# A minibinder for a phage tail fibre assembly protein

The binder covers a patch of an Enterobacterales phage tail fibre assembly protein where a helix presents aromatic and aliphatic side chains, next to a strand offering backbone hydrogen bonding and an acidic group.

Target sequence: MIILFSASNIGFYDEVLKFFYEQAGNWPDDLVEVTASIHIEYSGPAPEGKILGVDCDGMPAWVDILAPTHDELVSRAESEKLRLKTVADTEIEWRQDAVDAEIATADESVALIAWRKYRVLLMRVDTSKPVWPALPGNSLVNFWCVLEVSTATS

Starting binder, 88 residues: MSRDAGRAFLDQLEREFGIRITDPTLRARLADLAIRIGRLPPRGGREQRDLREALAEVLRVPDDARDPDAVLAERIDRLARAVAAAER

Backbone model:
């Protein structure tokens, strides 16, 4: 068994899989062979507060989890905004169909309004300084949510 | 396009590893898995070991099995589960 490490991808590749990665165009050009003991150590669970990284020799090492850069935070927020938009679109779509077919329940009609308001507020989120709207059903108008918030501020 | 790419990939796989698969359903499954293997995240760990073992079984020339297609189908099922686990 031959295991290789890519410093640029921070990952382990099995040479047996080379054929498959090459066909996909995903076989790195910076691979170096590593011992089984290096592979076992660094492919296992990271120690607390550590993540797999690269040392100055291009070999695997446990490194401290770094704070994300501003660009990384913006990218994560953009991805989360898209994910939440997809959730909202799904929740709106079938409820709108029920309203259009004149078979919506009262609860479905109320939830549709809440999801539409949520989606509008979501699209207004500035991903460089995100303030996320509450999901429908988690809003402060729900008296259980109000109780939880009040105890948290005490 | 992905169908033609999958067939060419499978033909090359068969030449490279010396396997022969005539069942069109098994061929389609293996082609899909082969493409997915090439897109796996480069993680180590137990999922990668299970994948290597399942792949080696699929690529191994069948012994004197009474029903080689049934043996291959079972091996492809195990490979499919190992690929799905490695994707997560």
């Amino acid at each position: 068994m031959i295991i290789l490490f890519s410093a640029s991808n921070i990952g382990f590749y099995d040479e047996v899989l080379k054929f498959f990665y090459e066909q996909a165009g995903n076989w790195p050009d910076d691979l170096v062979e590593v011992t089984a003991s290096i592979h076992i150590e660094y492919s296992g669970p990271a120690p607390e507060g550590k993540i797999l990284g690269v040392d100055c020799d291009g070999m695997p090492a446990w490194v401290d989890i770094l704070a994300p850069t501003h660009d990384e935070l913006v990218s994560r927020a953009e991805s989360e905004k898209l994910r939440l938009k997809t959730v909202a679109d799904t929740e709106i779509e079938w409820r709108q169909d029920a309203v259009d077919a004149e078979i919506a329940t009262a609860d479905e009609s109320v939830a549709l309004i809440a999801w539409r308001k949520y989606r509008v507020l979501l699209m207004r989120v500035d991903t460089s300084k995100p303030v996320w709207p509450a999901l429908p059903g988690n809003s402060l108008v729900n008296f259980w949510c109000v109780l939880e918030v009040s105890t948290a501020t005490s | 396009m992905s169908r033609d790419a999958g067939r060419a990939f499978l033909d090359q796989l068969e030449r490279e590893f010396g396997i022969r698969i005539t069942d069109p359903t098994l061929r389609a499954r293996l082609a899909d898995l082969a493409i997915r293997i090439g897109r796996l995240p480069p993680r180590g760990g137990r999922e990668q070991r299970d994948l290597r073992e399942a792949l080696a079984e699929v690529l191994r020339v069948p012994d004197d099995a009474r029903d080689p297609d049934a043996v291959l189908a079972e091996r492809i099922d195990r490979l499919a589960r190992a690929v799905a686990a490695a994707e997560r």

The binder's first three helices gather around target Phe19 and Phe20, while the loop after helix 2 meets the strand at target Phe12. All structures and outcomes here are computed rather than measured, so every effect on binding is a prediction. Each mutant is made from, and compared with, the best design so far, called the baseline. Residues belong to the binder unless marked as the target's.

1. F9G+F17Y+L51A+L55V. Phe9 lies against target Phe19, Phe20 and Gln23, Phe17 against target Phe19, and Leu55 against target Phe20, while Leu51 grazes target Leu17. The mutant scores far below the baseline. Val55 still reaches target Phe20 and adds target Leu17, and Arg49 gains a hydrogen bond to target Ser43, but Gly9 and Tyr17 make only glancing contact and Ala51 nothing steady. Uncovering the target's aromatic rings probably outweighs the gains.

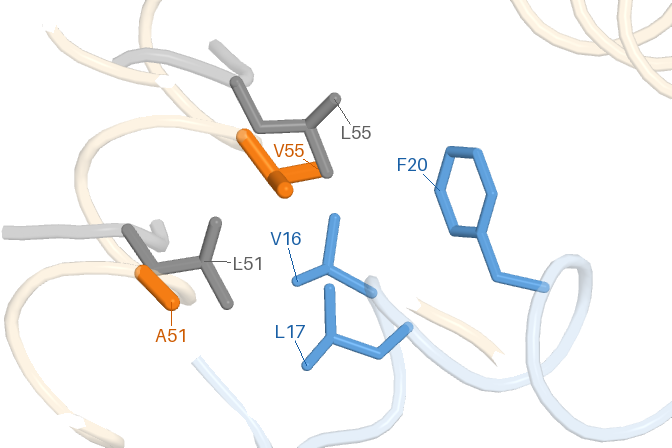
L55V and L51A near target Val16, Leu17 and Phe20, with old side chains gray, new ones orange and target residues blue. Throughout, dashed lines are the polar contacts of just the one model drawn; the text follows the consensus of the predictions, so the two can differ.

2. F9L+A34W+G45L+R52K. Phe9 and Ala34 share target Phe20, Gly45 skims target His39 and Ser43, and Arg52 rests on target Met1 while forming a salt bridge with target Asp14. The result falls far below the baseline, with no reliable binding pose. Lysine keeps the charge, but tryptophan may be too large for the space alanine occupied.

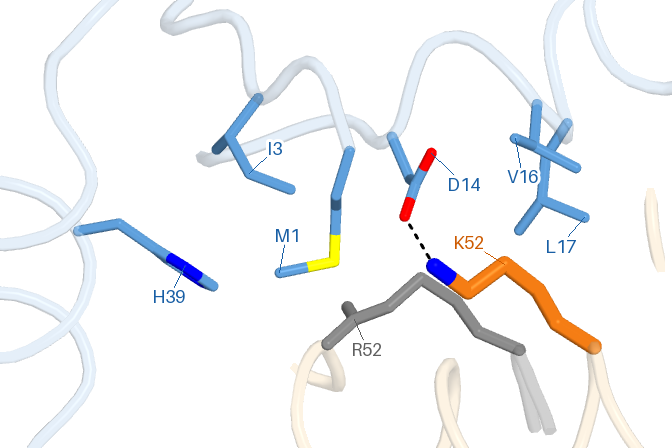
R52K beside target Met1, Asp14 and Val16.

3. F9L+G44S+L51I+R52L. Phe9 covers the target's two phenylalanines and Arg52 pairs with target Asp14; Gly44 lightly touches target His39 and Ser43, as Leu51 does target Leu17. This combination scores far below the baseline and cannot be placed with confidence. Losing an aromatic ring and a salt bridge together could loosen both ends of the interface.

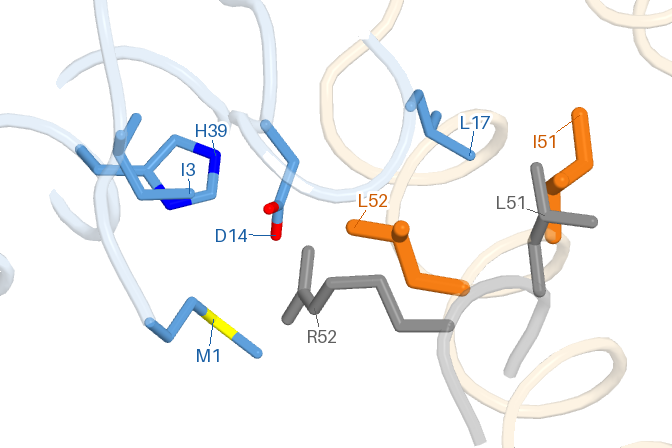
R52L and L51I near target Met1, Asp14 and Leu17.

4. F9M+I37W+L40Y. Phe9 and Ile37 both meet target Phe20, Ile37 also contacts target Leu17, and the Leu40 backbone hydrogen-bonds to target Tyr21. The mutant lands far below the baseline, its pose uncertain. Flexible methionine may replace a flat ring poorly, and the new aromatics may crowd the site.

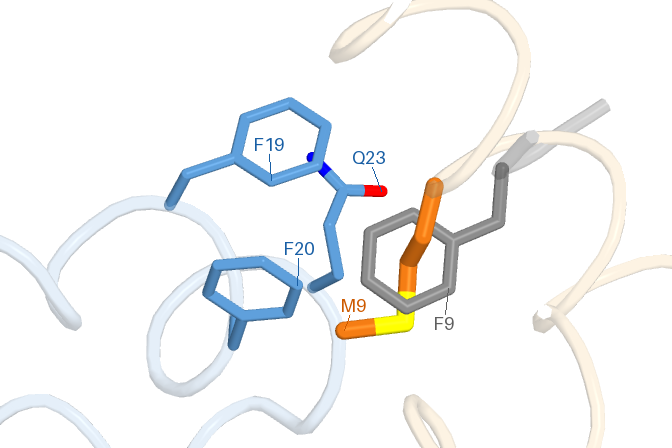
F9M, laid onto the earlier design's pose, with target Phe19, Phe20 and Gln23.

5. F17P+L40A+L55A. Phe17 sits on target Phe19 and Leu55 on target Phe20, while Leu40 holds target Tyr21 through its backbone. Together these swaps score far below the baseline, and no dependable complex emerges. Proline probably disturbs helix 1, and alanine at 55 offers much less hydrophobic surface.

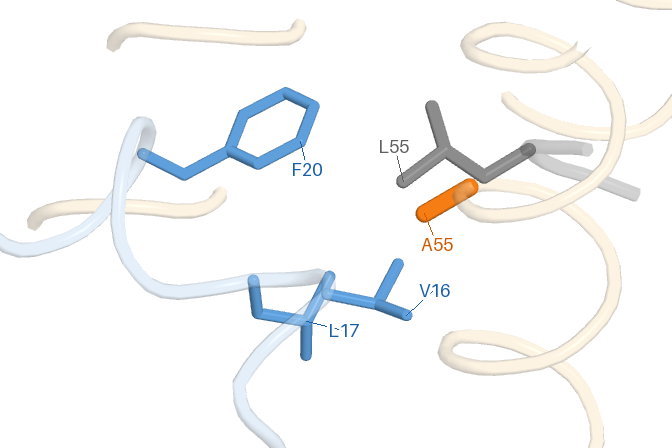
L55A near target Val16, Leu17 and Phe20.

6. A34K+R39L+L55V. Ala34 and Leu55 flank target Phe20, and Arg39 brushes target Asn26. The design scores far below the baseline. Without a trustworthy pose the cause is conjecture, but a long, charged lysine seems ill suited to a close hydrophobic contact.

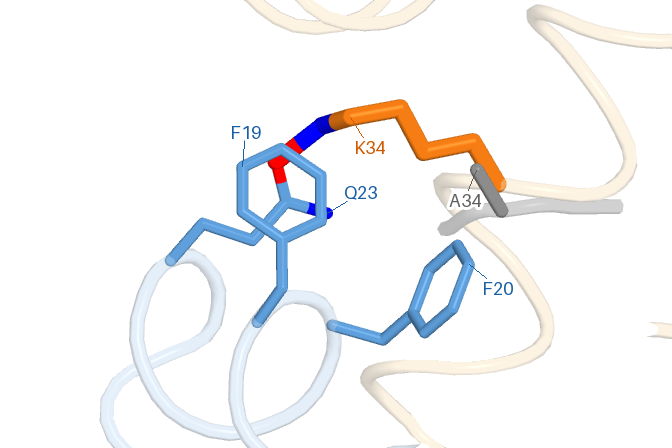
A34K beside target Phe19, Phe20 and Gln23.

7. L13F+L40V+R43Q. Leu13 nestles against target Phe19 and Phe20, Leu40 bonds to target Tyr21, and Arg43 just reaches target Phe12. This mutant scores below the baseline. Phe13 and Val40 keep their predecessors' partners, Gln43 has no steady contact, and Gln48 gains a hydrogen bond to the backbone of target Phe12. Ile37 loses target Leu17, perhaps because the bulkier Phe13 shifts the helices, but the contacts do not clearly explain the drop.

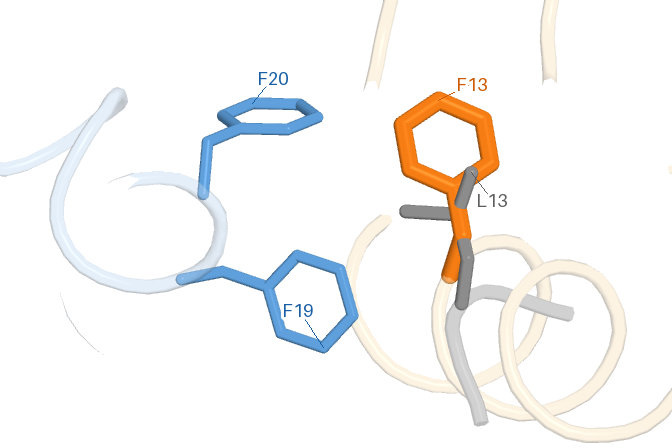
L13F with target Phe19 and Phe20.

8. F9I+E16K+F17Y+I37Y. Phe9, Phe17 and, marginally, Glu16 touch target Phe19, while Ile37 spans target Leu17 and Phe20. The score is far below the baseline's, and the binding geometry is unresolved. Branched isoleucine may not reproduce the ring's fit at 9, and tyrosine at 37 would bring bulk and a hydroxyl into a greasy spot.

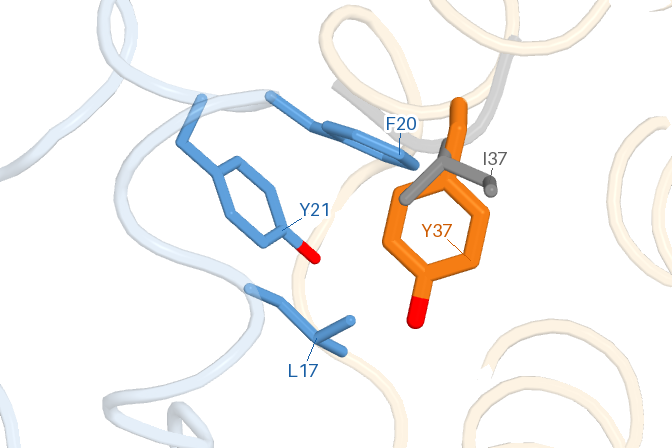
I37Y near target Leu17, Phe20 and Tyr21.

9. F9W+I37S+L40R+R52E. Phe9 and Ile37 help bury target Phe20, Leu40 bonds to target Tyr21, and Arg52 pairs with target Asp14. The mutant comes in far below the baseline, without a convincing pose. Glutamate would be expected to repel the target's aspartate, and serine gives up hydrophobic packing, though neither effect is isolated.

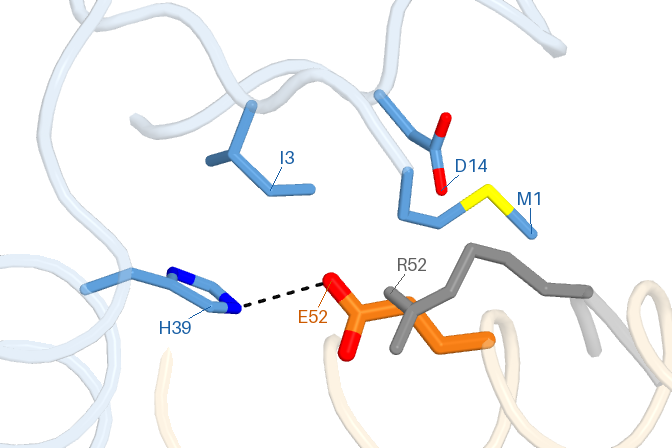
R52E with target Met1, Ile3, Asp14 and His39.

10. F9L+E16D+L40F. Phe9 leans on the target helix, Glu16 grazes target Phe19, and Leu40 makes its backbone bond to target Tyr21. These swaps score far below the baseline and leave the pose in doubt. Every mutant lacking Phe9 has fared similarly, which suggests that this ring matters, although it has never been changed alone.

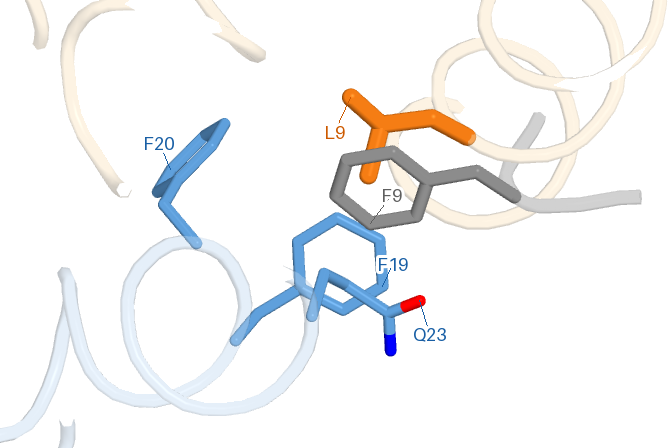
F9L beside target Phe19, Phe20 and Gln23.

11. L40R+R52L+A56L+I76L. Leu40 bonds to target Tyr21 and Arg52 engages target Met1 and Asp14; Ala56 and Ile76 have no steady target contact. The mutant scores about level with the baseline, which is kept. Leu52 now meets target Val16, and Arg40 only brushes target Tyr21. Pro42 loses target Gly11 and its backbone bond to target Phe12, and Ile37 loses target Leu17. In exchange, Pro41 settles against target Tyr13 and Tyr21, and the Arg39 backbone bonds to target Asn26. The new contacts apparently offset the losses, salt bridge included.

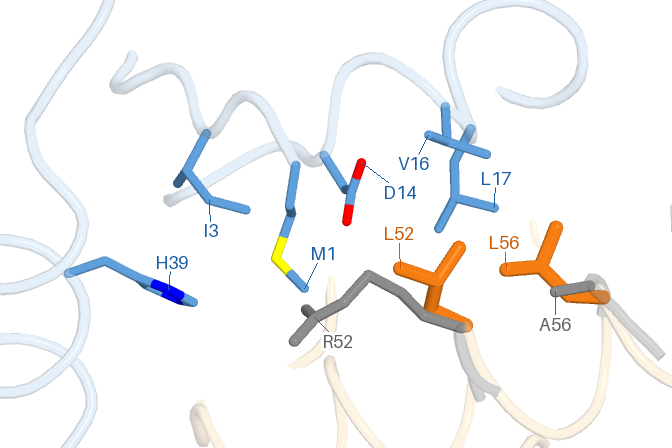
R52L and A56L near target Met1, Asp14 and Val16.

12. Q12Y+L13I+R52L+A56L. Gln12 and Leu13 contact target Phe19, Leu13 also meets target Phe20, Arg52 pairs with target Asp14, and Ala56 has no stable partner. This set scores far below the baseline, with no reliable placement. R52L+A56L was tolerated in mutant 11, so suspicion falls on the helix 1 swaps, unless that pair depended on its earlier companions.

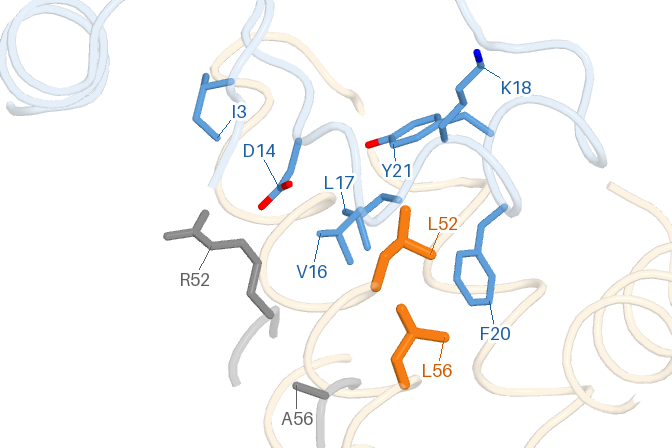
R52L and A56L, laid onto the earlier design's pose, near target Asp14, Val16 and Leu17.

13. Q12N+L13Q+G44D. Gln12 and Leu13 lie against target Phe19, and Gly44 passes close to target His39 and Ser43. The mutant ends up far below the baseline, and its docking is uncertain. Polar glutamine probably suits the aromatic patch less well than leucine, and replacing glycine may restrict the loop.

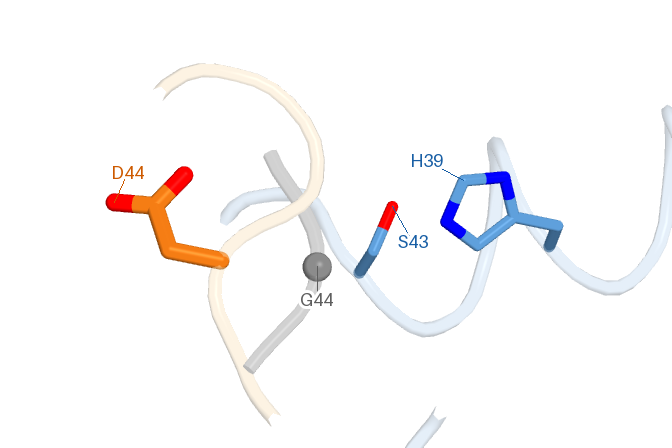
G44D beside target His39 and Ser43.

14. I37L+L40V+L72M. Ile37 touches target Leu17 and Phe20, Leu40 bonds to target Tyr21, and Leu72 in helix 4 makes no lasting target contact. The mutant scores above the baseline and replaces it, carrying all three swaps forward. Leu37 retains only target Phe20, Val40 keeps the backbone bond, and Met72 stays out of the interface. The Gly45 backbone gains a hydrogen bond to target His39, and Gln48 one to the backbone of target Phe12. A better seated loop may explain the gain, but Val40 and the Gln48 bond also appeared in mutant 7, so they do not guarantee it.

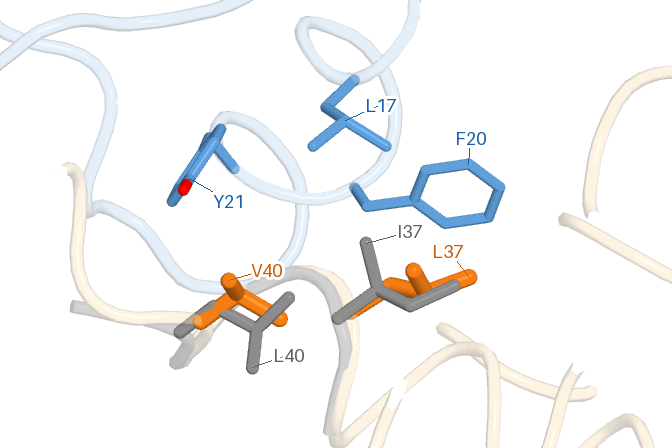
I37L and L40V with target Leu17, Phe20 and Tyr21.

15. Q12R+P24A+A28D+L37I. Gln12 rests on target Phe19 and Leu37 on target Phe20; Pro24 and Ala28 in helix 2 have no steady target partners. Scoring above the baseline, this mutant takes its place. Arg12 and the restored Ile37 keep the same partners, and Ala24 and Asp28 gain none, so these contacts do not explain the improvement. Removing proline might steady helix 2, and arginine can lie favorably against an aromatic ring.

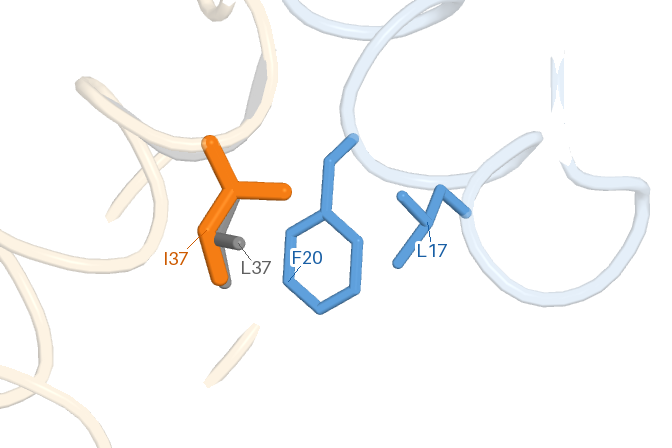
L37I beside target Leu17 and Phe20.

The best design overall is mutant 15, which scores far above the start and has a confidently predicted interface. With position 37 back to isoleucine, it carries Q12R+P24A+A28D+L40V+L72M.

Final sequence: MSRDAGRAFLDRLEREFGIRITDATLRDRLADLAIRIGRVPPRGGREQRDLREALAEVLRVPDDARDPDAVMAERIDRLARAVAAAER

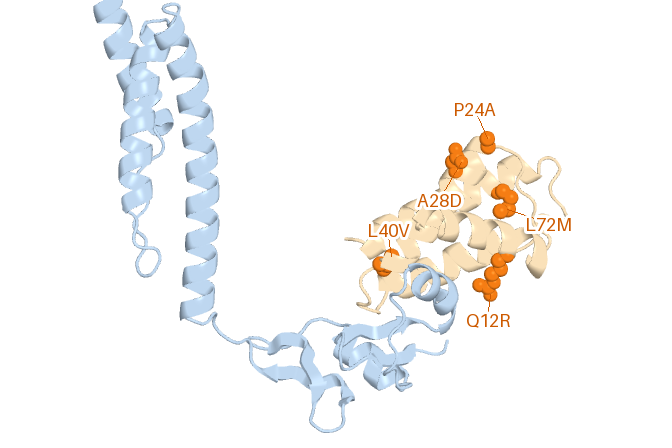
The final complex, with the target pale blue, the binder pale orange and side chains that differ from the start as orange spheres.

The predictions favor a close, largely hydrophobic fit around target Phe19 and Phe20. Phe9 covers both rings, while a small Ala34, an aliphatic residue at 37 and Leu55 surround target Phe20. At the rim, Arg12 lies on target Phe19, Ala5 on target Gln23 and Leu51 on target Leu17.

They also favor a loop region that presents its backbone for hydrogen bonding: Gly38 to target Asn26, Val40 to target Tyr21, Gly45 to target His39, and Pro42 to target Phe12, with the proline also resting on target Gly11 and Tyr13. From helix 3, polar Gln48 bonds to the target strand and positive Arg52 pairs with target Asp14, although one rearranged interface scores level without that salt bridge.

Because the swaps always came in groups, the cautions are inferences. The modelled outcomes argue against replacing Phe9, Leu13 or Phe17, enlarging Ala34, shrinking Leu55, putting aromatic or polar side chains at 37, substituting Gly44 or Gly45, or placing a negative charge opposite target Asp14.